A histidine on a strand of the DNA repair protein RadC, from a Bacillota bacterium, lies at the heart of this target site, where a 67-residue minibinder meets it with both a strand and a helix. All structures and binding outcomes here are computed predictions, and none has been measured in an experiment.

Target sequence: MPLSSINIYTLKQIRTKRHRYDLEDYPITSPLTCYKVLQFLLDLNSEPGRVELQYATLKKRTYALLKFGIISLNTRNKIVGIHIIGTGSLDQLYIEPREVIMAAMMNNAKAIIAFHNHPSGDPEPSRDDIFLTRRLKEAGKIMCIELLEHLITGEWNYYSLREKGFI

Starting binder sequence: SLKIYDLKVVRTDAGIGYRLDATLKDPDGKPVIESTLYIHEDYADELDEITRRFKLWVILLFYNRVN

Here is the predicted structure of the unmutated complex.
Amino acid sequence: MPLSSINIYTLKQIRTKRHRYDLEDYPITSPLTCYKVLQFLLDLNSEPGRVELQYATLKKRTYALLKFGIISLNTRNKIVGIHIIGTGSLDQLYIEPREVIMAAMMNNAKAIIAFHNHPSGDPEPSRDDIFLTRRLKEAGKIMCIELLEHLITGEWNYYSLREKGFI
Amino acid sequence: SLKIYDLKVVRTDAGIGYRLDATLKDPDGKPVIESTLYIHEDYADELDEITRRFKLWVILLFYNRVN
């Protein structure tokens, strides 16, 4: 495929951040602050309904998908970017550590916070979630891209794998 | 392996700066890669380079998954 067949089409202005000040006042490494940033981007404060950024955490919307991503941080633990890497089903997450590390490297990350939602609304980690977390931690040690947190979001709550001792 | 015919990247401002949306489709028009990258406003001067790296990441991810 010629390079000319790949297009960058649209720069969109999305409505400005009514919660931005709250997001900037606390360290992103705090689980609650991390959750609030993800809520803002995923628009979890909107009324029940199907929207592009509102899935999984609206339990009664049974067509929501699991989405996995990372927050990439610089040497001062400030957000460089938030990258939604992949989509799974209600019962499976299909993410390889190399895909995550490649995304982190692309963003020049010194550290990352991993996150995903559970469509069920229950943020309790599965065995596979814990296994992925351990693999990412070990890969991050080798690549010098520290995994600081893995946050699982549910319906109006979250589970911090770091606080529970899995990181 | 499937041919890649269309890649669209959308830049948006989403409370932390810019949102880049990418969809890579197979020849039948089905999405095979969908990804979103939010970039903090402090990196606005690097946005063209970041967009180029994001596009490369999407293409590399595709090759990783189909090979």

Each candidate mutates the running best, which at first is the starting binder.

## Candidate 1

What's the predicted binding outcome of tyrosine 18 to phenylalanine? An improvement, and this becomes the running best. Neither ring holds a steady target contact from this strand position, so the effect is probably indirect. The pose shifts, binder Glu41 settles against target Arg20, and binder Asn64 meets target Arg98 and hydrogen-bonds to target Glu99.

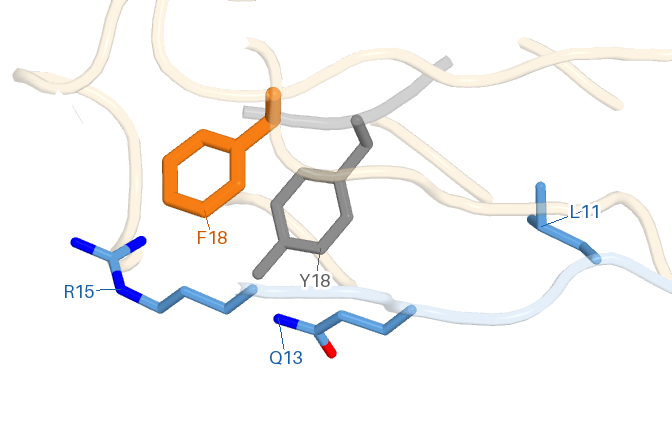
Tyrosine 18 (gray) to phenylalanine (orange), with target Leu11, Gln13 and Arg15 in blue. Throughout, dashed lines are the polar contacts of just the one model drawn; a bond that most other predictions lack is treated as absent in the text.

## Candidate 2

What is the expected affinity change for alanine 14 to valine with isoleucine 59 to leucine? None to speak of, so the running best stands. Neither the loop position nor the helix position steadily touches the target, before or after.

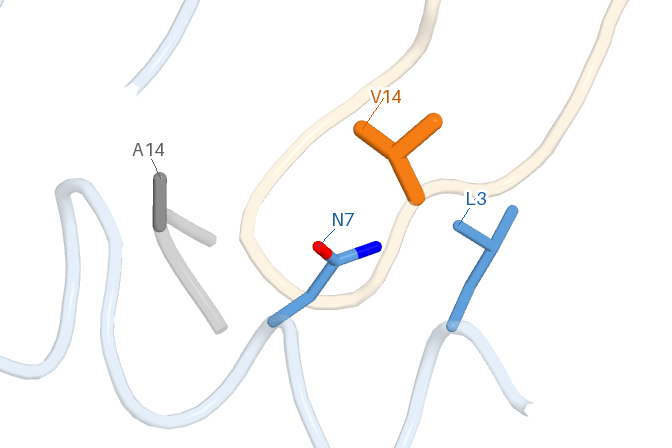
Alanine 14 to valine, with target Leu3 and Asn7.

## Candidate 3

Would asparagine 64 to arginine strengthen the binder's modelled grip? No, it weakens it. On the binder's helix, Asn64 hydrogen-bonds to target Arg98 and Glu99. Arginine loses both bonds and puts its positive charge beside target Arg98, which likely adds repulsion.

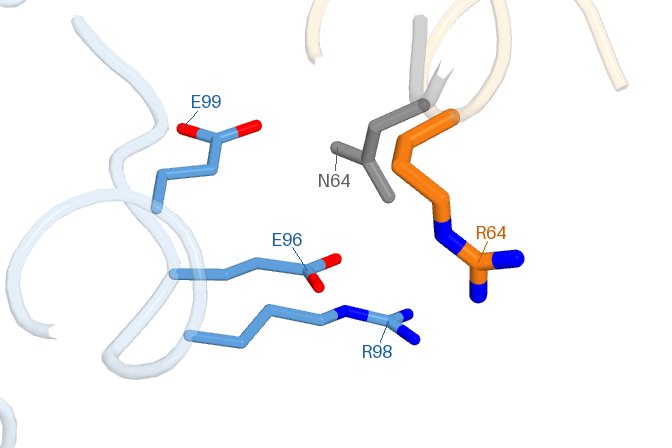
Asparagine 64 to arginine, with target Glu96, Arg98 and Glu99.

## Candidate 4

True or false: with leucine 7 to phenylalanine and glutamate 41 to lysine, predicted binding is looser than for the running best. True, it is looser. Both positions lie in loops. Binder Phe7 only grazes target Ile6 and Asn7, while lysine trades glutamate's packing and salt bridge with target Arg20 for a bridge to target Asp22. That may be a poor exchange, though either mutation could be responsible.

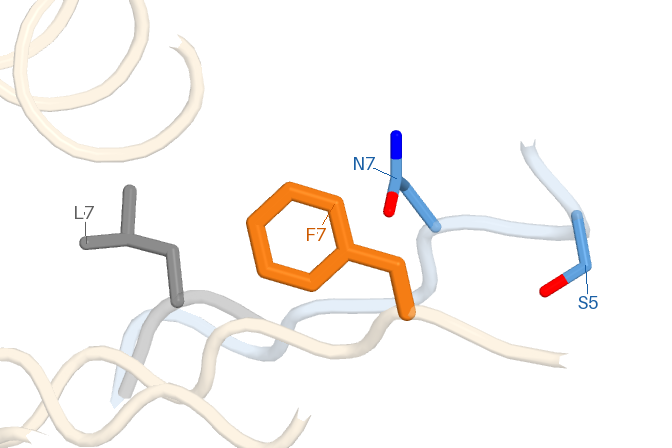
Leucine 7 to phenylalanine, with target Ser5 and Asn7.

## Candidate 5

Which direction does computed affinity move with arginine 19 to threonine? Sharply downward. The binder can no longer be placed reliably on the target. Its strand residue Arg19 has no steady target contact to lose, so the contacts leave this drop unexplained.

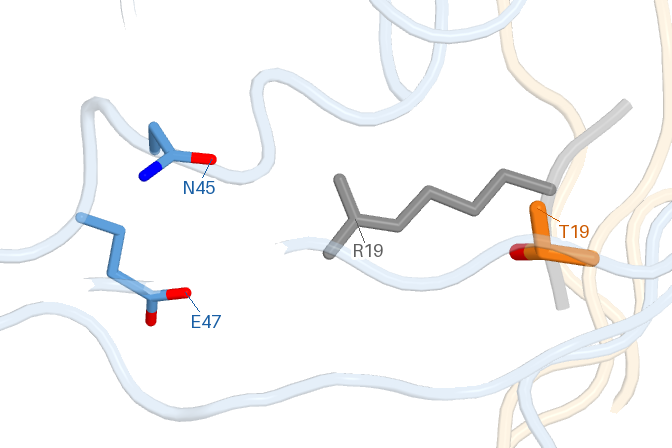
Arginine 19 to threonine, with target Asn45 and Glu47.

## Candidate 6

Say whether leucine 7 to arginine with phenylalanine 18 to tryptophan raises predicted binding. It doesn't; it lowers it greatly, leaving no dependable pose. Neither original residue steadily contacts the target. A new loop charge or a bulkier strand ring might disturb the binder, but their effects cannot be separated.

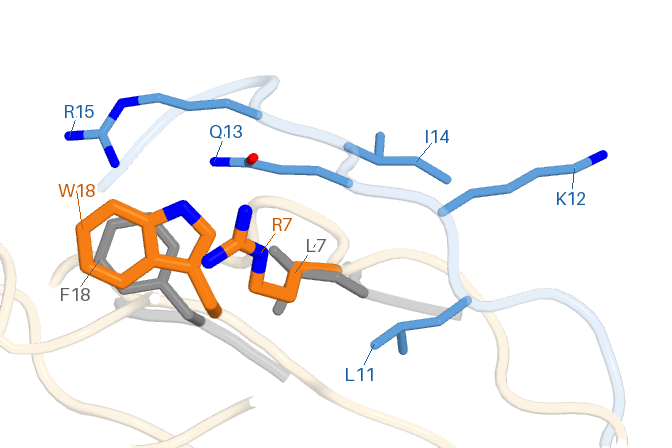
Leucine 7 to arginine and phenylalanine 18 to tryptophan, overlaid on the earlier pose beside target Leu11 through Arg15.

## Candidate 7

What's the modelled outcome of valine 9 to asparagine with serine 35 to isoleucine? A large reduction in binding, with the binder's placement uncertain. Binder Ser35, on the interface strand, hydrogen-bonds to the backbone of target Ile84, which isoleucine's side chain cannot do. That is a plausible cause, although replacing binder Val9, which has no steady target contact, may also matter.

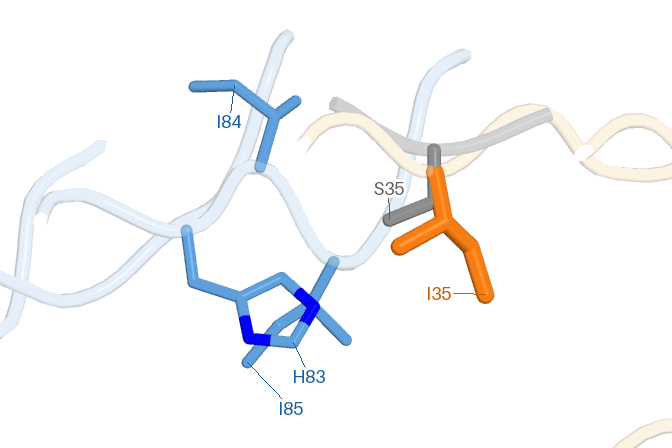
Serine 35 to isoleucine, overlaid on the earlier pose beside target His83, Ile84 and Ile85.

## Candidate 8

What affinity change is expected for aspartate 6 to threonine? A decrease. The binder's loop aspartate has no steady target partner, and threonine merely brushes target Tyr9. As the pose shifts, binder Glu41 loses its packing against target Arg20 while other contacts form, so no clear cause emerges.

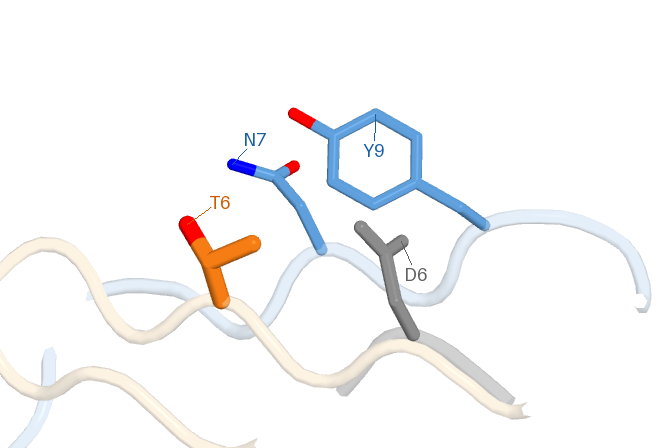
Aspartate 6 to threonine, with target Asn7 and Tyr9.

## Candidate 9

Would valine 9 to tyrosine tighten the predicted grip? No, it loosens it. The pose moves, but neither residue steadily touches the target. Valine may suit the binder's own strand better, something the interface contacts cannot establish.

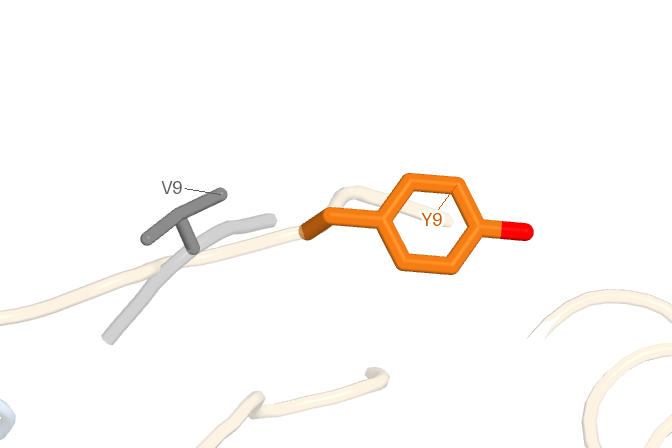
Valine 9 to tyrosine, with no target residue near enough to draw.

## Candidate 10

True or false: the leucine 7 to glutamine candidate is predicted to bind less tightly than the running best. False; binding is roughly equal, and leucine stays. Glutamine only skims target Tyr9, suggesting that this loop position tolerates a neutral polar side chain.

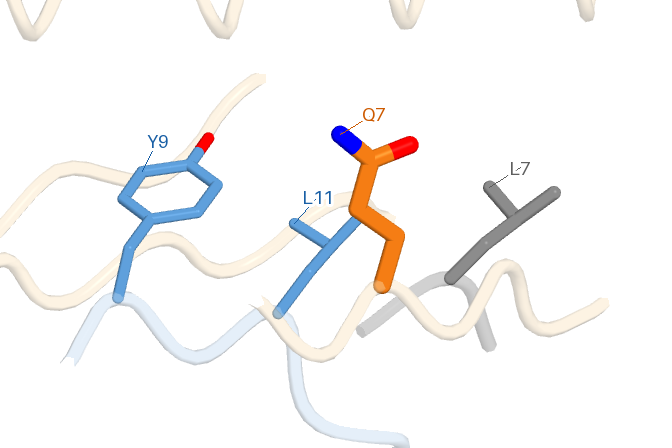
Leucine 7 to glutamine, with target Tyr9 and Leu11.

## Candidate 11

Which way does modelled affinity move with glycine 17 to phenylalanine and isoleucine 50 to phenylalanine? Strongly upward, and both join the running best. Neither old residue has a steady target contact. Now Phe17, on a binder strand, rests against target Ile79 and Ile82, while Phe50, on the binder's helix, lies against target Val80 and Asn107.

The rings probably help by burying this hydrophobic stretch of the target, though neither earns the credit alone. The pose also shifts, adding hydrogen bonds to target Asn74 and Asn108 while giving up some packing against target Met106.

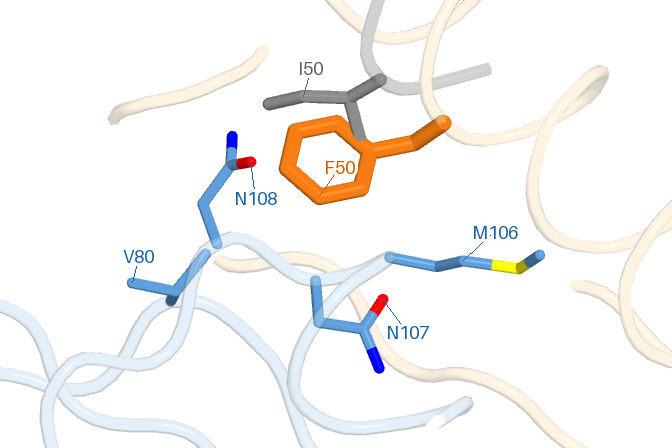
Isoleucine 50 to phenylalanine, with target Val80, Met106, Asn107 and Asn108.

## Candidate 12

Say whether glutamate 34 to aspartate with leucine 61 to valine raises computed binding. It does, and both are carried forward. Binder Asp34 stays at the fringe near target Thr87, and binder Val61 keeps leucine's contact with target Glu99. Elsewhere, binder Asp13 gains packing with target Tyr21, and binder Arg65 hydrogen-bonds to the backbone of target Ile85. The shorter side chains may together allow a closer fit.

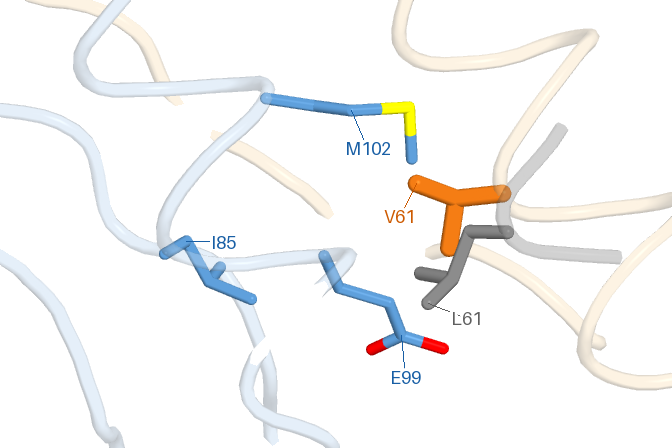
Leucine 61 to valine, with target Ile85, Glu99 and Met102.

## Candidate 13

What's the predicted binding outcome of isoleucine 16 to proline with aspartate 34 to glutamate? A reduction. Binder Ile16 leans on target Ile14, whereas proline scarcely reaches target Tyr21, and the adjoining binder loop loses its packing with target Tyr21, Val37 and Phe40. Proline may distort the strand, but the return to glutamate, which has no steady target contact, could contribute.

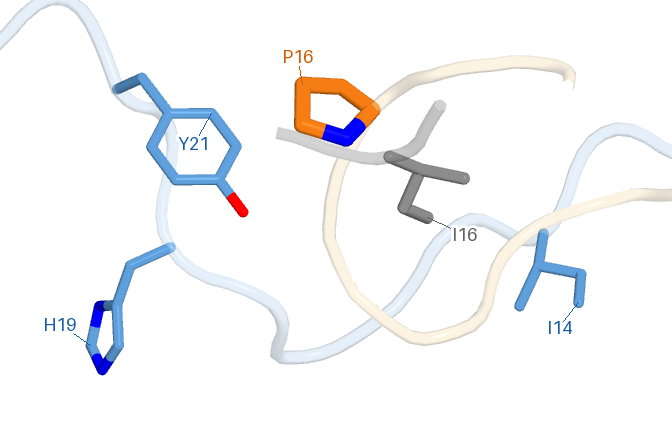
Isoleucine 16 to proline, with target Ile14, His19 and Tyr21.

## Candidate 14

What is the expected affinity change for leucine 37 to phenylalanine with arginine 65 to aspartate? A large decrease, with no trustworthy pose. In the running best, Leu37 sits against target His83, and Arg65 forms a salt bridge with target Glu99. Phenylalanine might crowd the histidine, aspartate might repel the glutamate, or both.

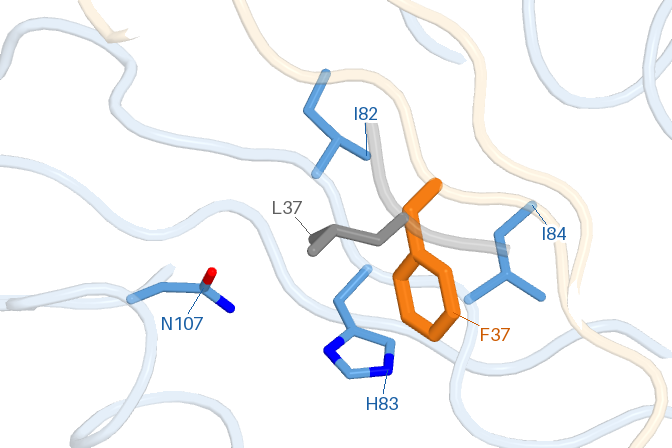
Leucine 37 to phenylalanine, overlaid on the earlier pose beside target Ile82, His83, Ile84 and Asn107.

## Candidate 15

Would leucine 37 to threonine strengthen the modelled grip? No, it weakens it greatly. Leucine nestles against target His83, while the shorter, polar threonine makes only glancing contact with target Ile82 and His83. This lone mutation suggests that the middle of the interface strand needs a hydrophobic side chain with enough reach.

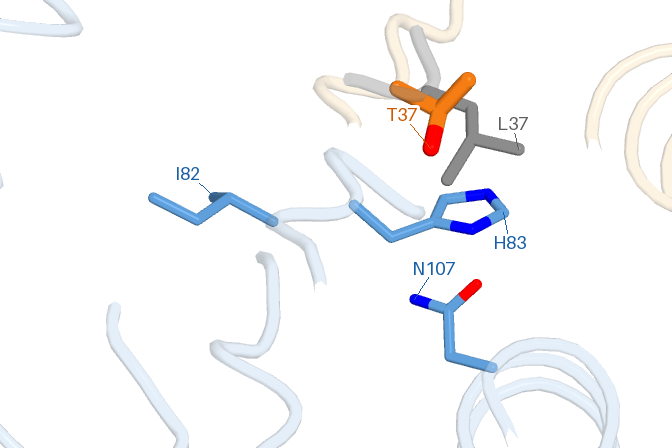
Leucine 37 to threonine, with target Ile82, His83 and Asn107.

## Candidate 16

True or false: aspartate 13 to glutamate with asparagine 64 to glutamine loosens predicted binding. False; it is about equal, and neither is kept. Binder Glu13 retains the packing with target Tyr21 and adds backbone hydrogen bonds, a salt bridge to target Arg20 and contact with target Phe40. Binder Gln64 still bonds to target Arg98 but loses target Glu99. Gain and loss may cancel.

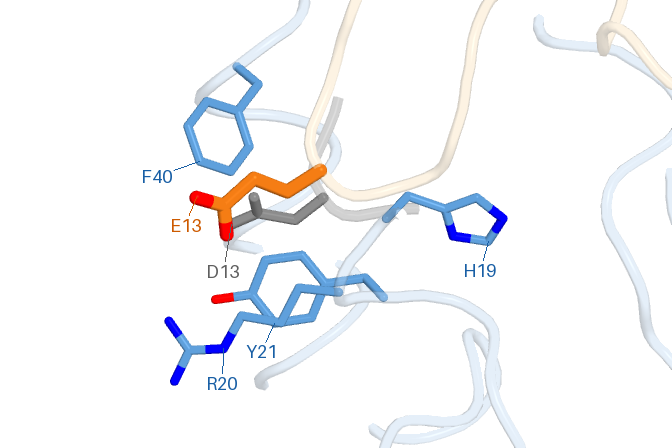
Aspartate 13 to glutamate, with target His19, Arg20, Tyr21 and Phe40.

## Candidate 17

Which direction does computed affinity take with phenylalanine 17 to isoleucine and arginine 19 to tyrosine? Steeply downward, and no reliable complex emerges. Losing the ring that covers target Ile79 and Ile82 is one likely cost. However, binder Arg19, despite only grazing target Leu44 and Asn45, is also sensitive to replacement in candidate 5.

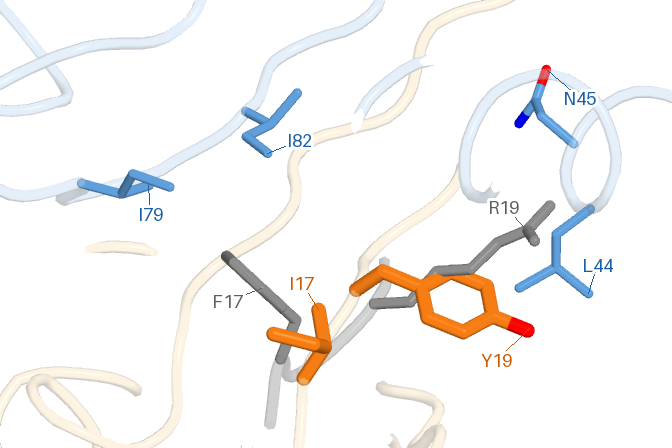
Phenylalanine 17 to isoleucine and arginine 19 to tyrosine, overlaid on the earlier pose beside target Leu44, Asn45, Ile79 and Ile82.

## Candidate 18

Say whether tyrosine 43 to glutamine raises predicted binding. It doesn't; it lowers it. From a binder loop, tyrosine touches target Val80 and hydrogen-bonds to target Asn74. Glutamine keeps the first contact but loses the bond, suggesting that tyrosine's long, rigid side chain is better shaped to do both jobs.

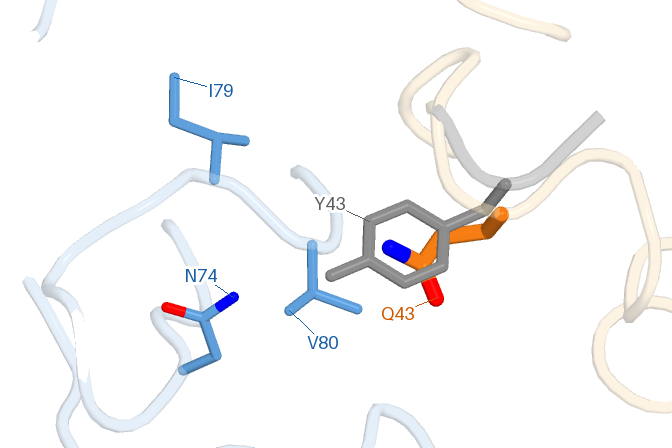
Tyrosine 43 to glutamine, with target Asn74, Ile79 and Val80.

## What this target wants

The overall best is candidate 12, predicted to bind far better than the start. It carries the new residues Phe17, Phe18, Asp34, Phe50 and Val61.

Final binder sequence: SLKIYDLKVVRTDAGIFFRLDATLKDPDGKPVIDSTLYIHEDYADELDEFTRRFKLWVILVFYNRVN

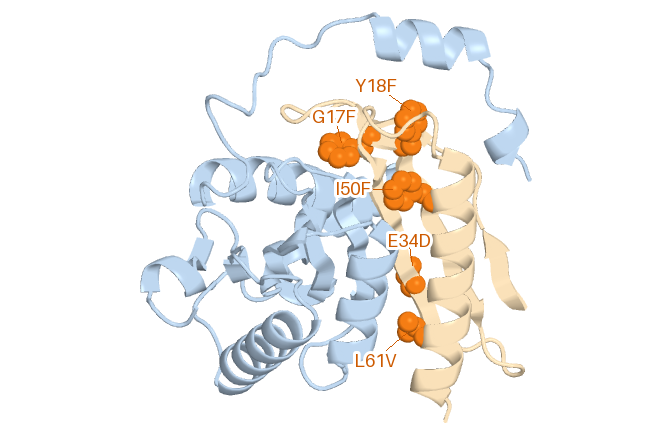
The final complex, with the target pale blue, the binder pale orange and side chains that differ from the start as orange spheres.

The predictions favor a binder strand whose Thr36, Tyr38 and His40 pair backbone to backbone with target Ile84, Ile82 and Val80, while its small, polar Ser35 and hydrophobic Leu37 engage target His83. They favor aromatic rings at binder positions 17 and 50, taken together, over the target's hydrophobic stretch, with binder Tyr43 bonding at its edge.

On the binder's helix, Trp57, never varied, lies broadly across target His83, Ile85, Met102, Ala103 and Met106. Neutral Asn64 and positive Arg65 on the same helix complement target Arg98 and Glu99.

The predictions disfavor a short polar residue at binder position 37, a positive charge at 64 and glutamine at 43. They also caution against replacing binder Asp6, Val9 or Arg19 merely because these make little contact with the target.